# Editing a minibinder against an OmpR/PhoB-type domain

The target is a bacterial OmpR/PhoB-type domain-containing protein.

Target sequence: MARIKSLLRRVPKTEHEVYQVANLELNRLTREVFRDRQKIELTQKEFALLQLLMEHQSEVLTRTQIASLVWNINFNTDTNVVDVVVRRLRSKIDDHFSPKLIHTVRGMGYKLDAQA

Starting binder sequence: SRKEELIEEVKSLIKEAQELIRQKKVKELLRLFRELRRVYRMLKKEASEDEIEDIRAFYEAIEDNVKRNQ

This is the structural model for those sequences.
């Protein structure tokens, strides 16, 4: 009689399905975003930018890093598009809420952090 | 289709505008932007915001540059 061995495997690292910073919540699987319990409708690029910033909470991401990771573009492209989309994202999740979470680090880029 | 033709035309004008910005050719940029704006307005009537999200972001970045040079 053959017994099926129980496979003892390392449990894979659990990916977070939901990111939360202060009253901002992002669900990776449903792609729903809430700020202060209000559902926020984001475009695909706005969502990608927000997820990127939340994954790197408190870390400054340069405009070049954001452009590369969100748009897959290289250094021969004007990165002002990052500023445009950050402005749009702020208008949806930050401008009318507290605390402010998206911070400009002058000369460097942007970060998302509950603490300024 | 008309929408697809407008998308390709706007993309081409955006690439040209970006090159003029890189070369600091302000007068040429301002002239090109008038055509870009015209075609972009036509595209907005034919396409949803989701369909042209990247185009819109790049257009606005060019528009911001143009405003700084006037």
């Amino acid at each position: 009689m053959a017994r099926i061995k129980s496979l003892l495997r390392r449990v894979p690292k659990t990916e977070h399905e939901v990111y939360q910073v202060a009253n901002l919540e992002l669900n990776r699987l449903t792609r729903e975003v809430f700020r202060d319990r209000q559902k926020i409708e984001l475009t695909q690029k706005e969502f990608a930018l927000l997820q990127l910033l939340m994954e790197h909470q408190s870390e400054v991401l340069t405009r070049t890093q954001i452009a590369s990771l969100v748009w897959n573009i290289n250094f021969n492209t004007d990165t002002n598009v990052v500023d445009v989309v950050v402005r749009r994202l702020r208008s949806k999740i930050d401008d009318h809420f507290s605390p402010k979470l998206i911070h400009t680090v002058r000369g460097m880029g942007y970060k998302l952090d509950a603490q300024a | 289709s008309r929408k697809e033709e407008l998308i390709e035309e706007v993309k081409s004008l955006i690439k040209e505008a970006q090159e003029l910005i890189r070369q600091k050719k302000v007068k040429e940029l301002l002239r090109l932007f008038r055509e870009l704006r015209r075609v972009y307005r036509m595209l907005k009537k034919e396409a949803s915001e989701d369909e042209i999200e990247d185009i819109r972001a790049f257009y606005e970045a060019i528009e911001d540059n143009v405003k700084r040079n006037q």

Every structure and every effect on binding described here comes from computation rather than experiment.

## Helix 3 and its supporting helices

Do the binder edits E60D and A61I improve the fit with the target?

Result: No, predicted binding worsens. The mutant shortens an acidic side chain and swaps a small alanine for a branched isoleucine, both on helix 3. Neither it nor the starting design docks reliably, so contacts cannot explain the decline. The starting design remains the current lead.

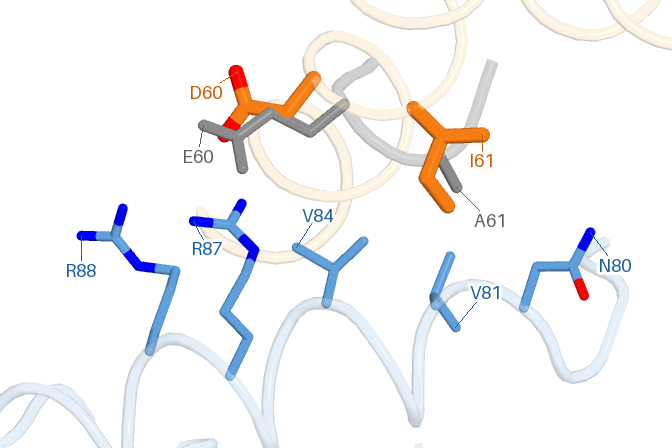
Binder edits A61I and E60D, with old side chains in gray, new ones in orange, and target N80, V81, V84, R87 and R88 in blue. In every panel, a dashed line is a polar contact in that particular model; the description keeps to bonds found in a majority of the models.

Is the mutant carrying D54E and F58V predicted to bind more strongly?

Result: No, it is predicted to bind more weakly. One edit lengthens an acid on helix 3 and the other removes an aromatic ring. The binder's placement stays uncertain, and neither edit can be singled out. Both are dropped.

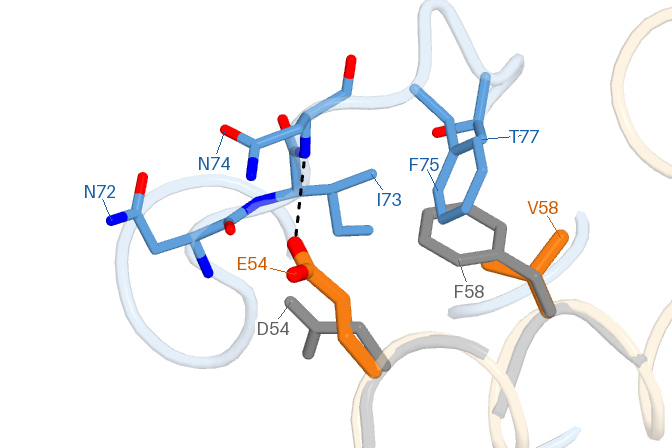
D54E and F58V near target N72, I73, N74, F75 and T77, with the old binder laid onto the new pose.

How is binding affected by E53K?

Result: Negatively, according to the model. This edit reverses a charge on helix 3, but without a trustworthy complex there is no interaction to blame. The binder keeps E53.

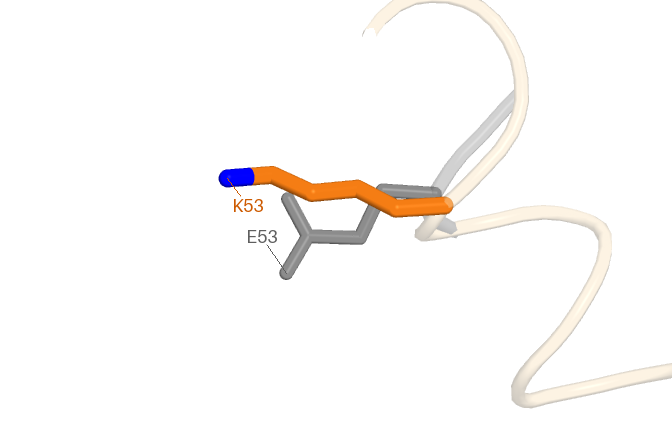
E53K, with the old binder overlaid on the new pose and no target residue close enough to draw.

Does pairing F58Q with R68K favor or disfavor binding?

Result: It disfavors predicted binding. An aromatic ring becomes a polar amide, and one positive side chain replaces another. The docking is again too uncertain to supply a reason, and the pair is discarded.

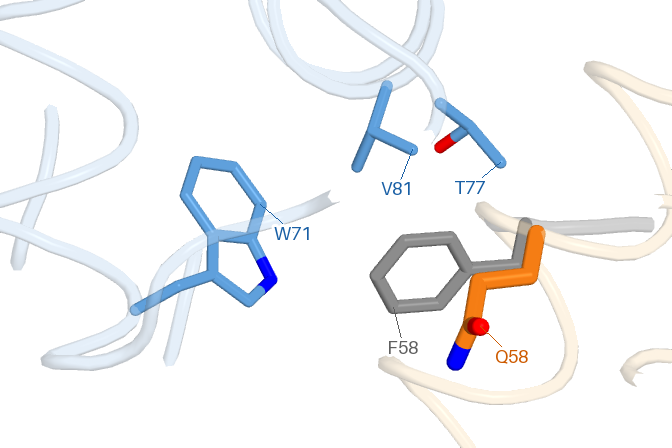
F58Q with target W71, T77 and V81.

Do V10A and R56V affect how the binder engages the target?

Result: They seem to: computed binding improves, and a credible docked arrangement emerges. Binder A10, on helix 1, makes no lasting target contact, while V56, on helix 3, just grazes target R88. Removing an arginine near R88 may relieve repulsion between positive charges, or the smaller residue at position 10 may adjust how the helices pack. The two effects cannot be separated. This mutant becomes the current lead.

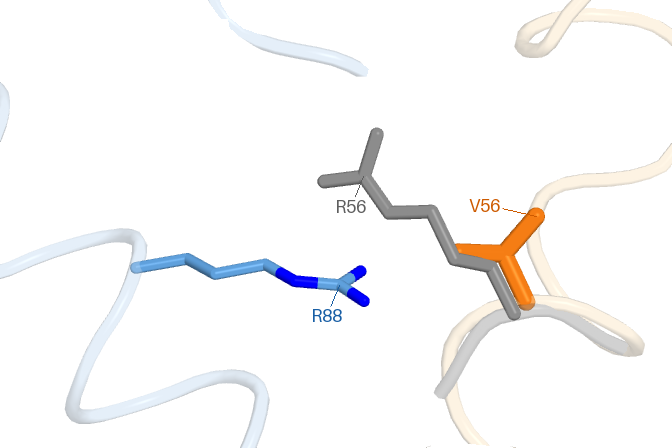
R56V beside target R88.

Would M42E be worth keeping for binding purposes?

Result: Not especially; predicted binding hardly changes. Neither methionine nor glutamate at this helix 2 position holds a contact with the target, which probably explains the indifference. M42 stays.

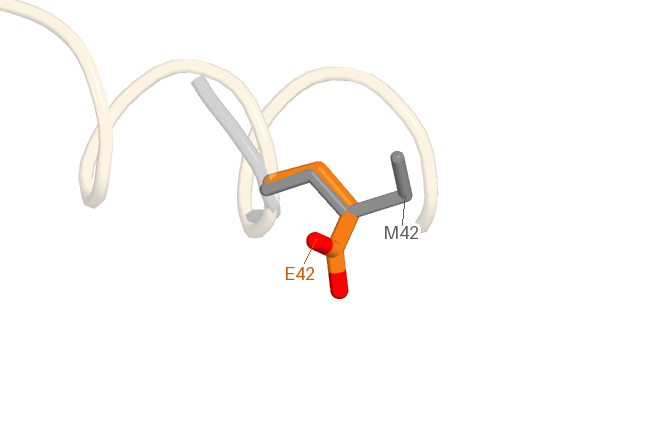
M42E, with no target residue near enough to show.

## Around target W71 and V81, and back on helix 2

Does F58E improve complementarity with the target?

Result: No, modelled binding worsens sharply. In the current lead, binder F58 rests against target W71, I73 and V81, all hydrophobic. With glutamate there, the binder no longer docks reliably. A likely reason is that a charged group is costly to bury against such a surface and cannot replace the ring's packing. F58 is retained.

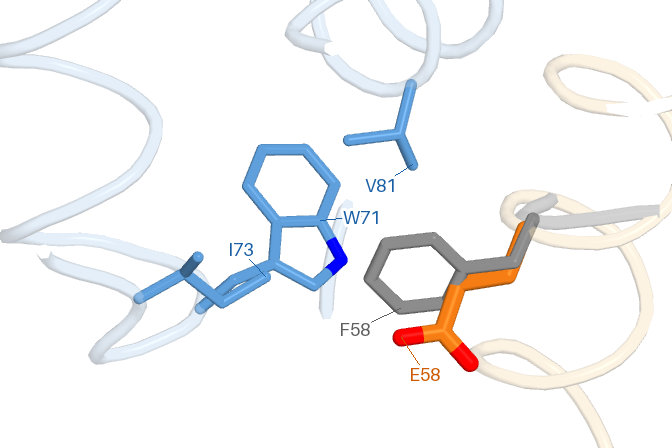
F58E with target W71, I73 and V81.

Is the A57L mutant expected to bind more strongly?

Result: Yes, it is predicted to bind much more strongly. Binder A57, on helix 3, only brushes target V81, V84, V85 and R88. Leucine reaches farther and settles against target K45 and R88, whose long side chains offer nonpolar surface below their charged tips. Binder E49 also gains a salt bridge to R88. Filling this space plausibly seats the helix better, and A57L joins V10A and R56V in the current lead.

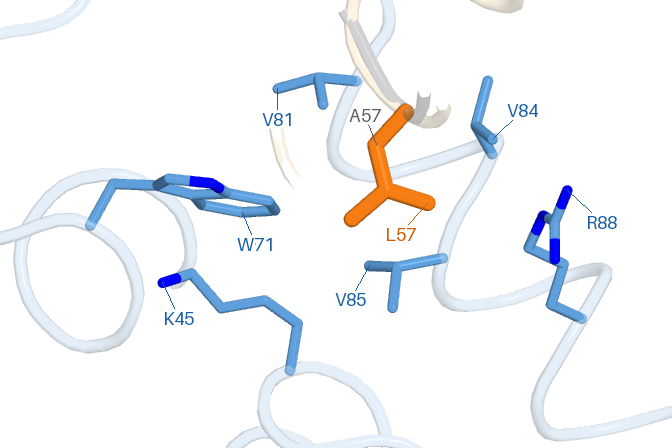
A57L among target K45, W71, V81, V84, V85 and R88.

How is binding affected by K44R?

Result: It isn't, really, in the prediction. The edit preserves a positive charge on helix 2, and neither side chain engages the target consistently. It is not carried forward.

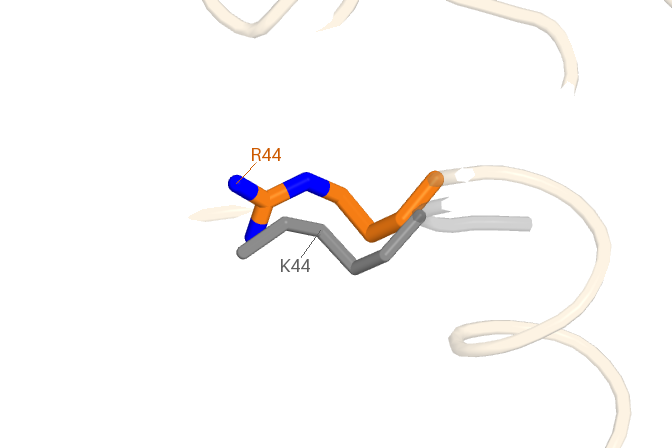
K44R, with no target residue within drawing distance.

Does F58I favor or disfavor binding?

Result: It disfavors binding in the model. Binder F58 now nestles against target W71, F75 and V81, whereas isoleucine only skims V81. Binder L57 picks up packing with target V85, apparently too little to compensate. Hydrophobicity alone seems insufficient at position 58, where the ring's reach and flat face probably matter. The phenylalanine stays.

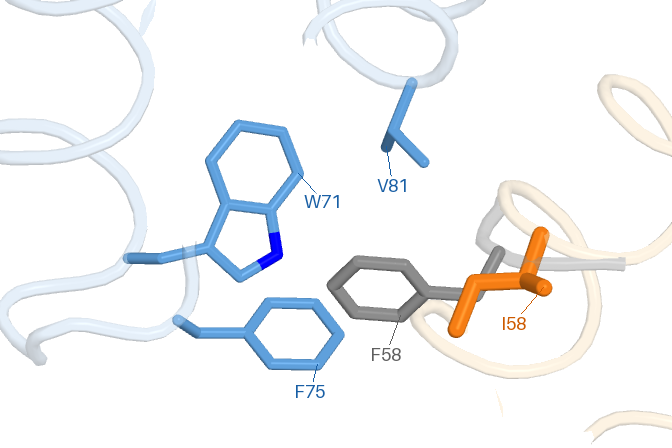
F58I with target W71, F75 and V81.

Does A61V affect how the binder holds the target?

Result: It seems to: predicted binding weakens greatly. Alanine and valine at this helix 3 position both sit against target N80 and V81, and binder L57 even gains contact with V81, so the contacts do not explain the loss. One possibility is that a branched side chain fits poorly in a tight spot; valine is also less suited to helices than alanine. A61 is kept.

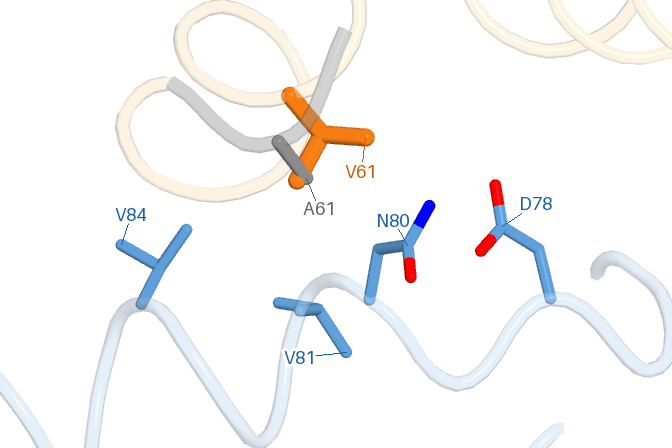
A61V with target D78, N80, V81 and V84.

## Around target T43, K45 and R88

Would E53Y and F58Y be worth adopting together?

Result: No, computed binding declines steeply. Binder E53 lies against target T43 and K45, hydrogen bonding to T43 and to the backbone of Q44 and K45. Y53 keeps the packing and extends it to target E46 and R88, but its hydrogen bonds move to those residues.

Meanwhile, binder Y58 retains target V81 but loses W71 and F75. Binder L57 trades target K45 for W71, V81 and V84, and binder A61 loses V81. This mutant alone cannot show which edit drives the rearrangement, and neither is adopted.

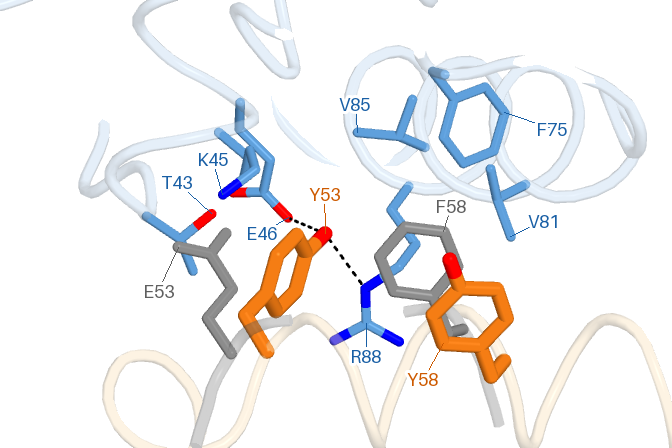
E53Y and F58Y with target T43, K45, E46, F75, V81, V85 and R88.

Does E49Y improve the fit at the interface?

Result: No, predicted binding is essentially unchanged. Binder E49, early in helix 3, forms a salt bridge with target R88. Tyrosine replaces this with a hydrogen bond and leans on target T43, while binder E53 loses its own packing there. The gains and losses may roughly cancel, and E49 stays.

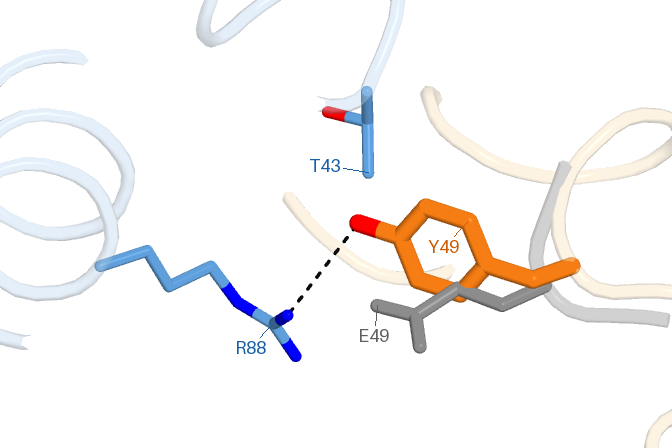
E49Y with target T43 and R88.

Is the E60W mutant predicted to bind more tightly?

Result: No, it is expected to bind more weakly. Binder E60 touches target V84 and forms a salt bridge with R88. Tryptophan preserves the V84 contact but cannot pair with the charge. That loss probably outweighs new packing between binder L57 and target V85, and the edit is dropped.

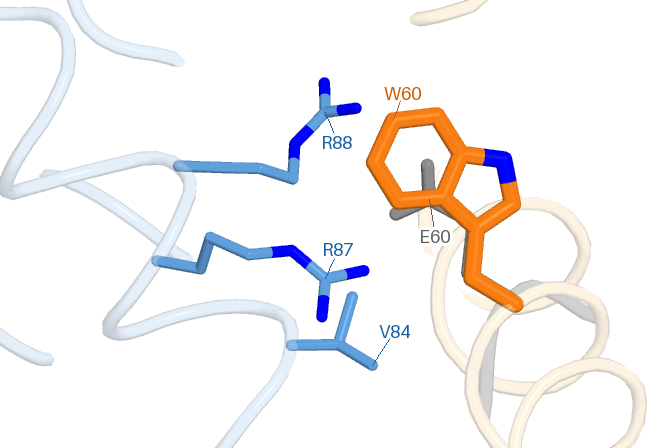
E60W with target V84, R87 and R88.

How is binding affected by E53Q together with N65L?

Result: Very negatively, by prediction. Binder Q53 still lies against target T43 and K45 and bonds to the K45 backbone, but the hydrogen bonds to T43 and the Q44 backbone disappear. Farther along helix 3, L65 only grazes target D78, as N65 does, and binder L57 gains contact with target V85. An amide may be a poor substitute for a carboxylate as a hydrogen bond acceptor here, although N65L could also contribute. Neither edit is kept.

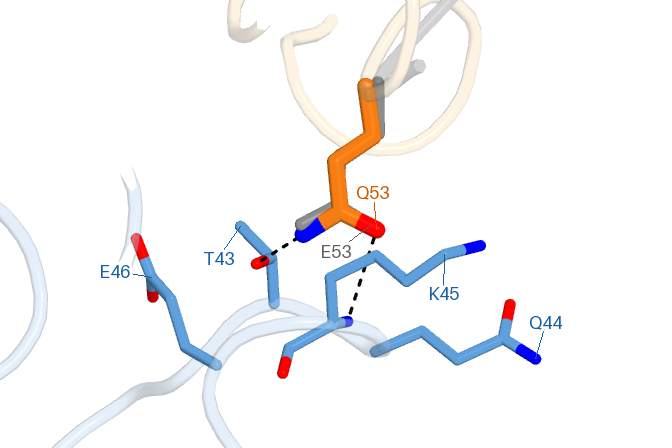
E53Q with target T43, Q44, K45 and E46.

Does E53Y on its own favor or disfavor binding?

Result: It strongly disfavors modelled binding. Tyrosine spreads across target T43, K45, E46 and R88 and hydrogen bonds to E46, but gives up glutamate's bonds to T43 and the Q44 and K45 backbone. Binder L57 shifts from target K45 to W71, V81 and V85, while binder F58 loses W71 and binder A61 loses V81.

E53Y is therefore enough for a large predicted loss without F58Y. Glutamate's hydrogen bonds appear to help position the whole helix, and E53 stays.

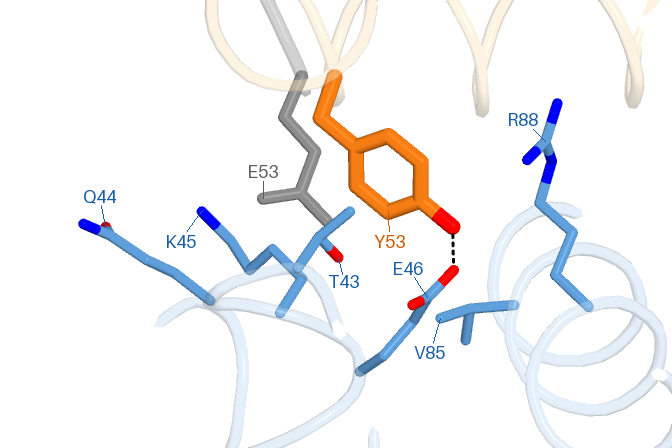
E53Y with target T43, Q44, K45, E46, V85 and R88.

## The whole interface

The best design carries V10A, R56V and A57L. It is predicted to bind far better than the starting design, with a confidently modelled interface.

Final binder sequence: SRKEELIEEAKSLIKEAQELIRQKKVKELLRLFRELRRVYRMLKKEASEDEIEDIVLFYEAIEDNVKRNQ

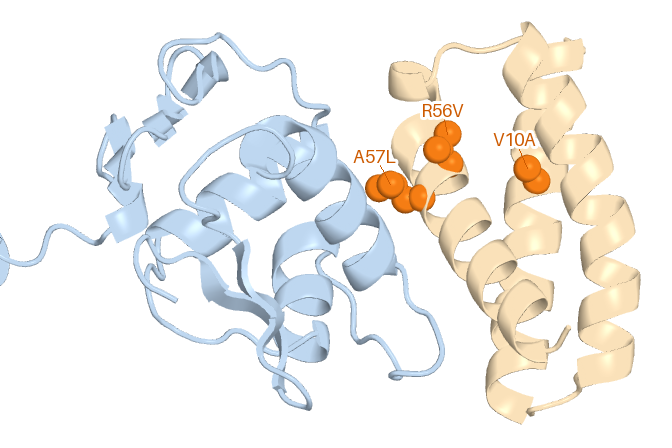
The final complex, with the target in pale blue, the binder in pale orange and side chains that differ from the start as orange spheres.

## What this target wants from a binder

The predictions favor an interface carried by helix 3, with a hydrophobic center. Leucine at binder position 57 reaches target K45 and R88, phenylalanine at 58 covers target W71, F75 and V81, and a small alanine at 61 fits against target N80 and V81.

Around that center, they favor acidic side chains. Binder E53 hydrogen bonds to target T43 and the neighboring backbone, and binder E60 pairs with target R88. Binder E49 also pairs with R88, though tyrosine does about as well there. Binder D54 forms a salt bridge with target K45 and a hydrogen bond with W71, and binder D64 pairs with target R87, but no mutant isolates either aspartate.

The predictions argue against glutamate or isoleucine at 58, valine at 61, and large aromatic replacements for E53 or E60. Glutamine at 53 and arginine at 56 are also suspect, although that evidence comes only from paired edits. The edits tried on helix 2, which make no lasting contact with the target, offer no predicted gain.